User: The target is a bacterial DNA-directed RNA polymerase, possibly just one domain of it: MFKQTKSFAKQKIKWVKMPSLVAMQIDSYKWFLDHGLRELFDEMSPVTDYTSKELELYFREFYFDEPKFDELKAKENSLSYEAPLRIKIELVNKKTKKAKEQEIYLGDFPLMTDRGTFIVNGVERVVVSQLMR

The starting design is a 65-residue minibinder: MSLKKGLKKYLNFIEEILIDIIDKYPDKDPEDALEFIKSIDNSKEIKEIQDKKMKEYFYKYLLKQ

Structure prediction before any mutation:
Amino acid sequence: MFKQTKSFAKQKIKWVKMPSLVAMQIDSYKWFLDHGLRELFDEMSPVTDYTSKELELYFREFYFDEPKFDELKAKENSLSYEAPLRIKIELVNKKTKKAKEQEIYLGDFPLMTDRGTFIVNGVERVVVSQLMR
Amino acid sequence: MSLKKGLKKYLNFIEEILIDIIDKYPDKDPEDALEFIKSIDNSKEIKEIQDKKMKEYFYKYLLKQ
């Protein structure tokens, strides 16, 4: 059992750093944003028409816009803490070889707080399942 | 359920809508199809459906209590 040490980080005492559940959830969420999203979009591309012979749709570059509300504002107004997710899609006609790119709005993506929680309709909710497998 | 699984379910829903839209275009011109998709992208009704589905597929599985 590690005891709380006075001036603790500053006293040059070394101890085994124990990961907290919250830190693990935050790190898993960050990994998902940094790597998991790209993997998922690549895994799902291309989306094809029913016949698979005419059209291919690719999920390309994505980004998040700034949230309209910070955590406090979301709680006060019974809103969710989230950021708009936007992605460039590319649609290719396989017969004509014509292609066009367009940015679309995919939806408001949930943002994790520094406490490892989400705010949903004004209520701070704790993650009860593993974020990544 | 993992974050990846939840988002994948949401993207499958979006994918089905996109396929339905592009399958209905007579000449399958990418510019015309994407212009139509852009025109509905900012619809309040579409945004409400997206929000409902995101919560259904993402939050319900992650935060069930």

How does it sit?

Advisor: Every structure and binding outcome here is computed, not measured. The binder has three helices. Helix 1 lays L3, L7 and L11 along a hydrophobic patch including target F32, L40 and F41. Helix 2 rests P30 and L34 on the strands around target L91, and helix 3 sets M54, F58 and Y59 around target P110.

User: Could I14L with L62V cost the binder some grip?

Advisor: No, the predicted grip stays about the same. Binder position 14 grazes target L106 either way, and position 62 shifts its backbone hydrogen bonding from target V128 to S129. Both conservative swaps seem tolerated, but neither is kept.

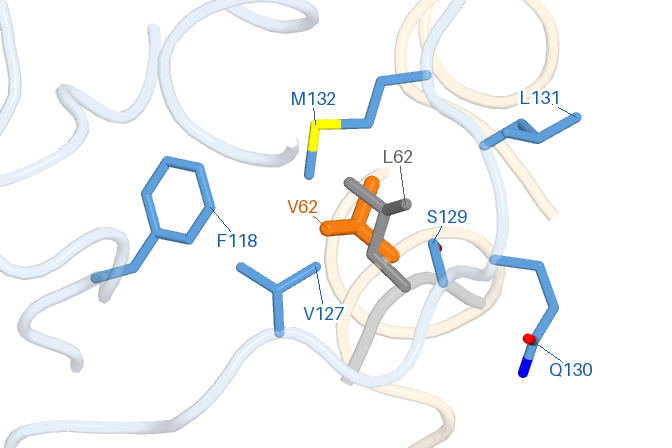
L62V near target S129 and L131, with the old side chain gray, the new one orange and target residues blue. Dashes in these pictures mark polar contacts in a single prediction; the text counts only contacts that most of the models share.

User: What happens to binding with M1Y and E15F?

Advisor: It likely goes down. Originally, binder M1 brushes target Q130 and binder E15 lies against target V47. The variant has no reliable pose, so contacts cannot explain the drop.

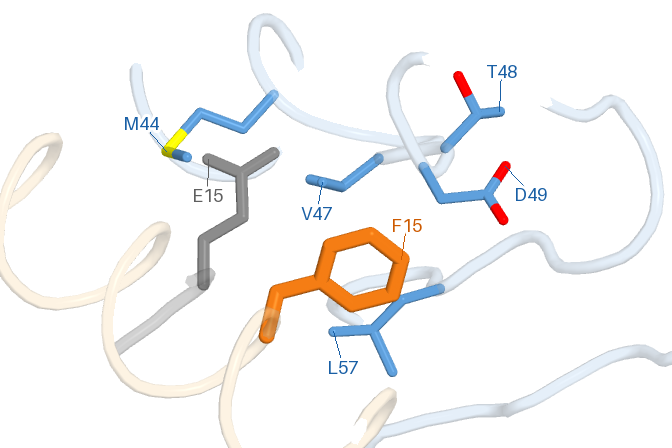
E15F near target M44 and V47.

User: Does L11A with I14V cost us anything?

Advisor: Yes, much predicted binding is lost. Binder L11 normally nestles among target L40, F41, M44 and L106, a space alanine probably cannot fill. The variant's placement is uncertain, though, and I14V may contribute.

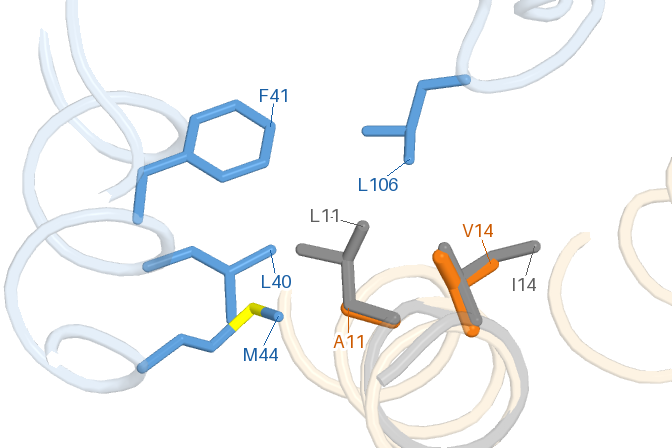
L11A and I14V near target L40, F41, M44 and L106.

User: Were the binder to carry E15R and L34V, how would it fare?

Advisor: Likely better than the start, making this the best design so far. On helix 1, R15 keeps target V47 and adds target M44, perhaps through its longer reach. On helix 2, the smaller V34 retains target L91, K100 and Q102 but leaves I89 and E101. Both swaps carry forward, though neither can be credited alone.

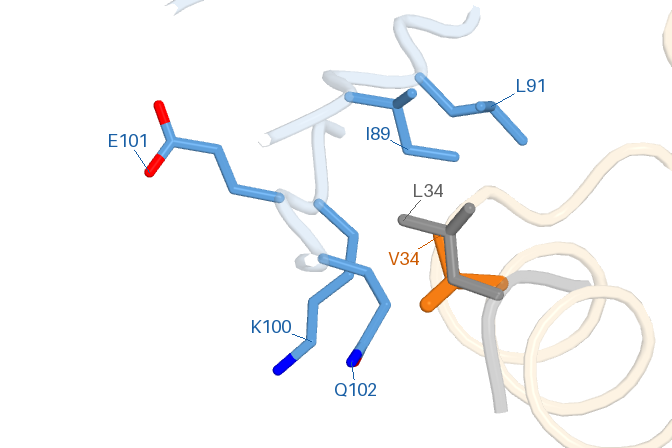
L34V near target L91, K100 and Q102.

User: Does Y10V with D23T bind more tightly or more loosely?

Advisor: Far more loosely, the prediction says, with no dependable pose. Beforehand, binder Y10 hydrogen-bonds to the backbone of target L106, and binder D23 bonds to target Y50 and T51. Either helix 1 anchor may be lost.

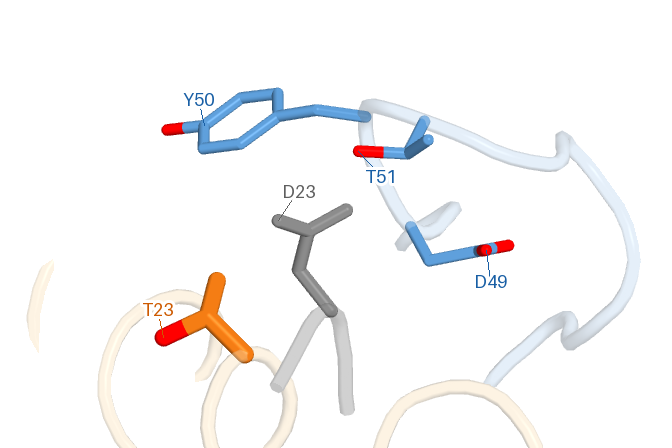
D23T near target D49, Y50 and T51, with the variant laid onto the earlier design's pose.

User: Could K8N with M54R weaken the grip?

Advisor: Yes, the modelled grip loosens. Binder position 8 loses its salt bridge to target E43. Binder position 54 leaves target F109 and P110 for a salt bridge with target E82 and a backbone bond to D108. These polar gains apparently fail to repay the losses.

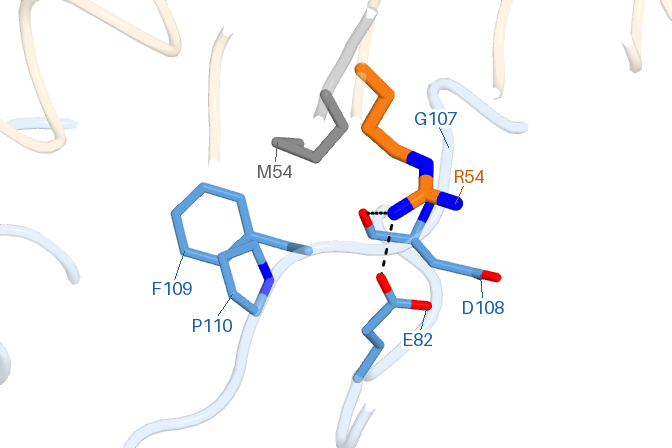
M54R near target E82, D108, F109 and P110.

User: What happens to binding with P30T?

Advisor: It likely drops sharply. On helix 2, P30 fits against target L55, L91, V92, N93, K98 and A99, of which threonine keeps only L91 and N93. Proline's rigid ring probably both fills this site and steadies the helix's start.

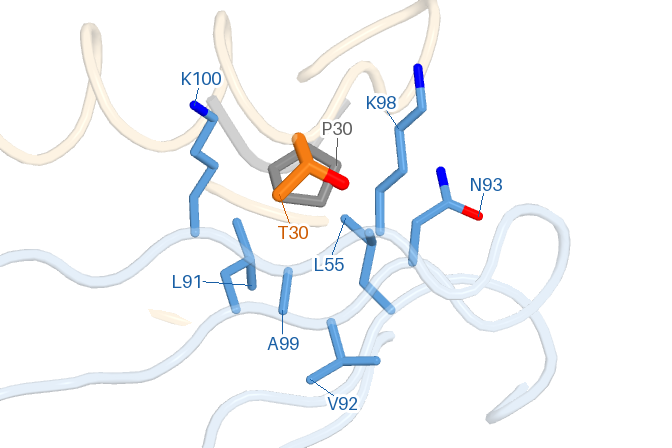
P30T near target L91, N93 and K98.

User: Does K4Q with I37A cost us anything?

Advisor: Yes, predicted binding falls. Binder position 4 gives up its salt bridge to target E39, and binder position 37 trades hydrophobic target I89 and L91 for Q102. Either the lost charge or the lost bulk could be responsible.

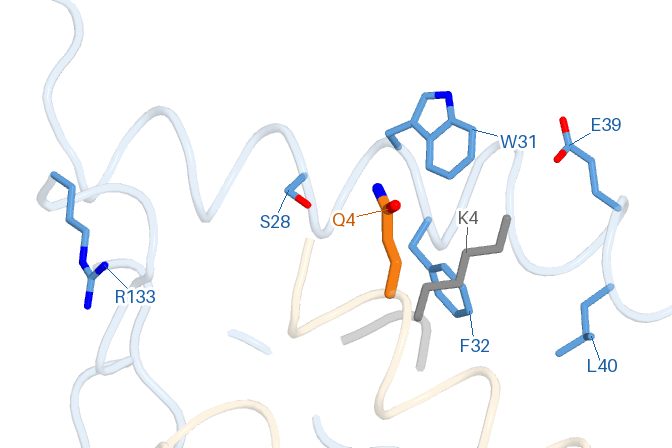
K4Q near target W31, F32 and E39.

User: How would P26K fare against the best design so far?

Advisor: Likely better, so it is kept. In the binder's loop, P26 has no lasting contact, whereas K26 reaches target D49 and E54. A long, positive side chain plausibly suits this acidic patch, although no salt bridge appears for it.

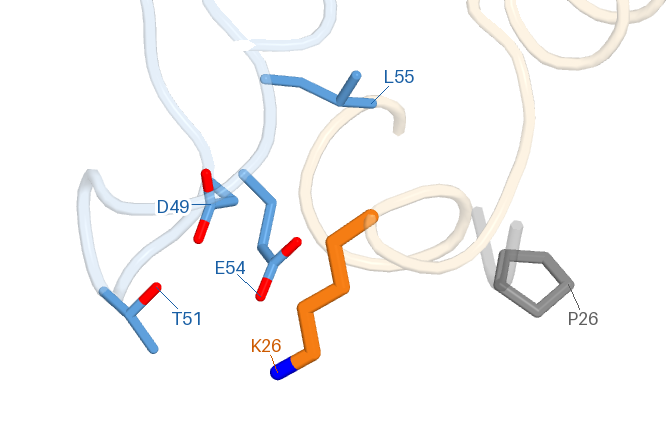
P26K near target D49 and E54, with the old binder laid onto the new pose.

User: Is binding tighter or looser with L11A and E31K?

Advisor: Much looser, as modelled. Binder A11 still meets target L40 and M44 but loses F41 and F109, while binder position 31 only skims target K100 either way. Both rounds with L11A fare badly, which points to the missing leucine without isolating it.

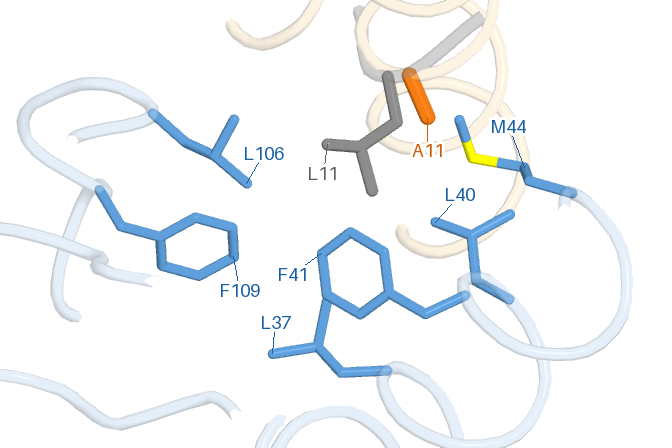
L11A near target L40, F41, M44 and F109.

User: Could I22L with D41T cost some grip?

Advisor: No, the expected grip is about unchanged, and neither swap is kept. Binder L22 meets the same target residues as isoleucine, including V47, L55 and L57. Binder position 41 loses its hydrogen bond to the backbone of target Y105, so that bond may be dispensable or offset elsewhere.

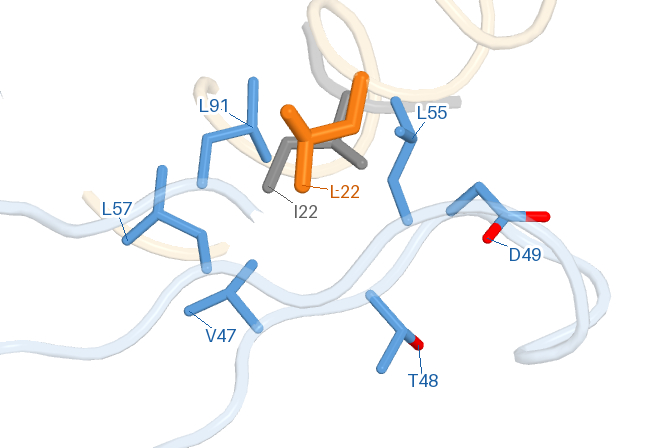
I22L near target V47, L55 and L57.

User: What happens to binding with D51N?

Advisor: It likely goes down. On helix 3, D51 has no stable partner, while N51 hydrogen-bonds to target Y105 and D108. These local gains do not explain the decline, though helix 1 contacts also shift.

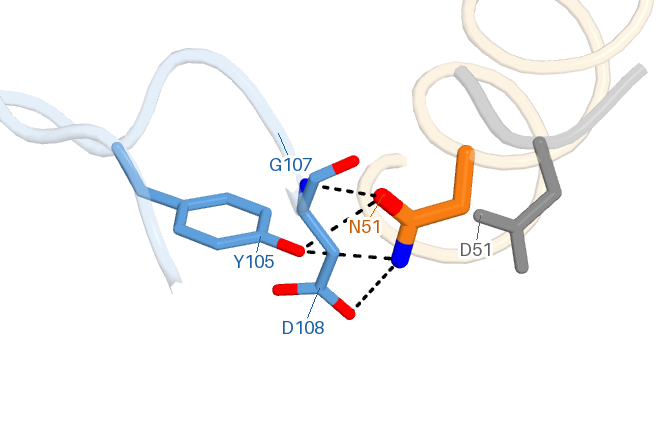
D51N near target Y105 and D108.

User: Does Y10L with Q50V cost us binding?

Advisor: Yes, the predicted loss is large. Binder Y10 and Q50 hydrogen-bond to the target backbone at L106 and Y105, respectively. Leucine and valine side chains cannot do that, and they hardly meet the target. This strand seems to favor polar partners.

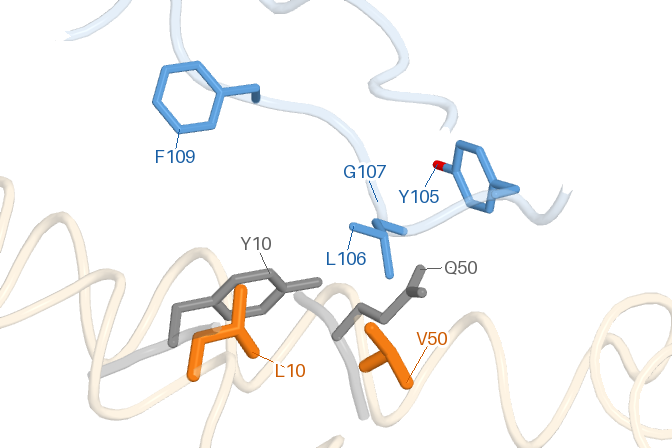
Q50V and Y10L near target Y105, L106 and F109.

User: Were the binder to carry M54I and Y59R, how would it fare?

Advisor: Likely far worse. Binder position 54 slips from target F109 and P110 to G107, and binder position 59 lets go of target P110 and V120. Branched isoleucine and charged arginine may both fit this nonpolar surface poorly.

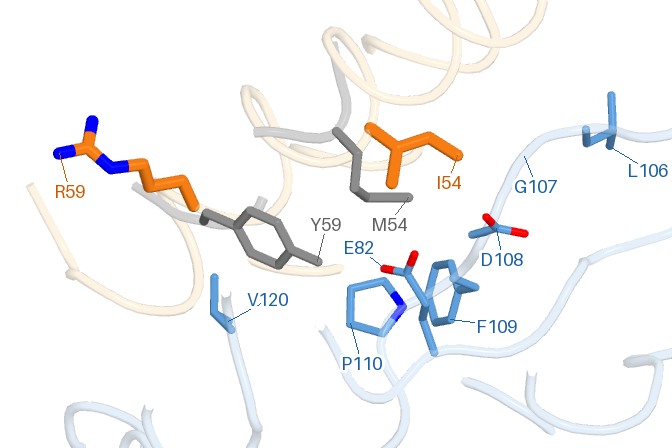
M54I and Y59R near target F109, P110 and V120.

User: Does K4R with Y61D bind more tightly or more loosely?

Advisor: More loosely, by prediction. Binder position 4 stays on target F32 and exchanges a hydrogen bond to target S28 for a salt bridge with E43. Binder position 61 loses its backbone pairing with target V128. The two effects cannot be separated.

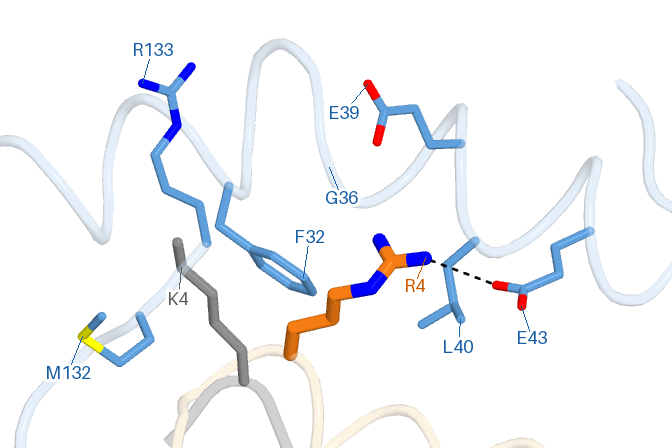
K4R near target F32 and E43.

User: Could A33I with K55Q cost some grip?

Advisor: No, the computed grip tightens, and both swaps are kept. On helix 2, A33 scarcely reaches target L91, while I33 settles against it. On helix 3, K55 has no consistent contact and Q55 just grazes target V120. Better hydrophobic filling is a plausible cause, but neither swap is tested alone.

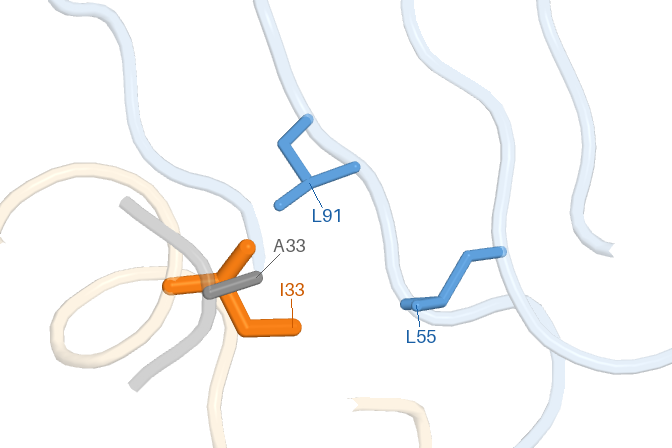
A33I near target L55 and L91.

User: Which design is best overall, and what does this target want?

Advisor: The best carries E15R, P26K, A33I, L34V and K55Q: MSLKKGLKKYLNFIREILIDIIDKYKDKDPEDIVEFIKSIDNSKEIKEIQDKKMQEYFYKYLLKQ

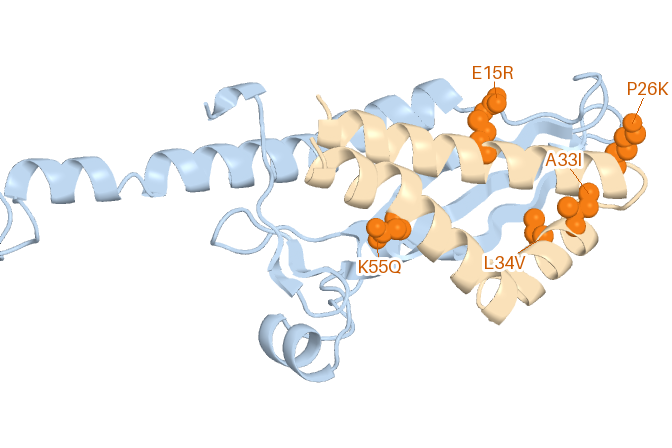
The whole final complex, with the target pale blue, the binder pale orange and side chains that differ from the start as orange spheres.

It is predicted to bind far better than the start, with a confidently modelled interface.

The predictions favor hydrophobic anchors on all three binder helices. Helix 1 wants leucine at 11 against target F41 and F109, and isoleucine or leucine at 22. Helix 2 wants proline at 30, with nonpolar side chains at 33, 34 and 37 over the target's strands. Helix 3 wants methionine at 54 and tyrosine at 59 around target P110.

Around these anchors, they favor binder Y10 and D23 bonding to the target backbone, R15 reaching target M44, and K26 beside target E54. Of these preferences, only P30 and K26 rest on single swaps; the others are inferred from pairs.

They disfavor shrinking binder L11, replacing P30 with threonine, putting arginine at 54 or 59, and making positions 10 and 50 purely hydrophobic. They also favor keeping binder D51 over asparagine, a reminder that added hydrogen bonds need not improve predicted binding.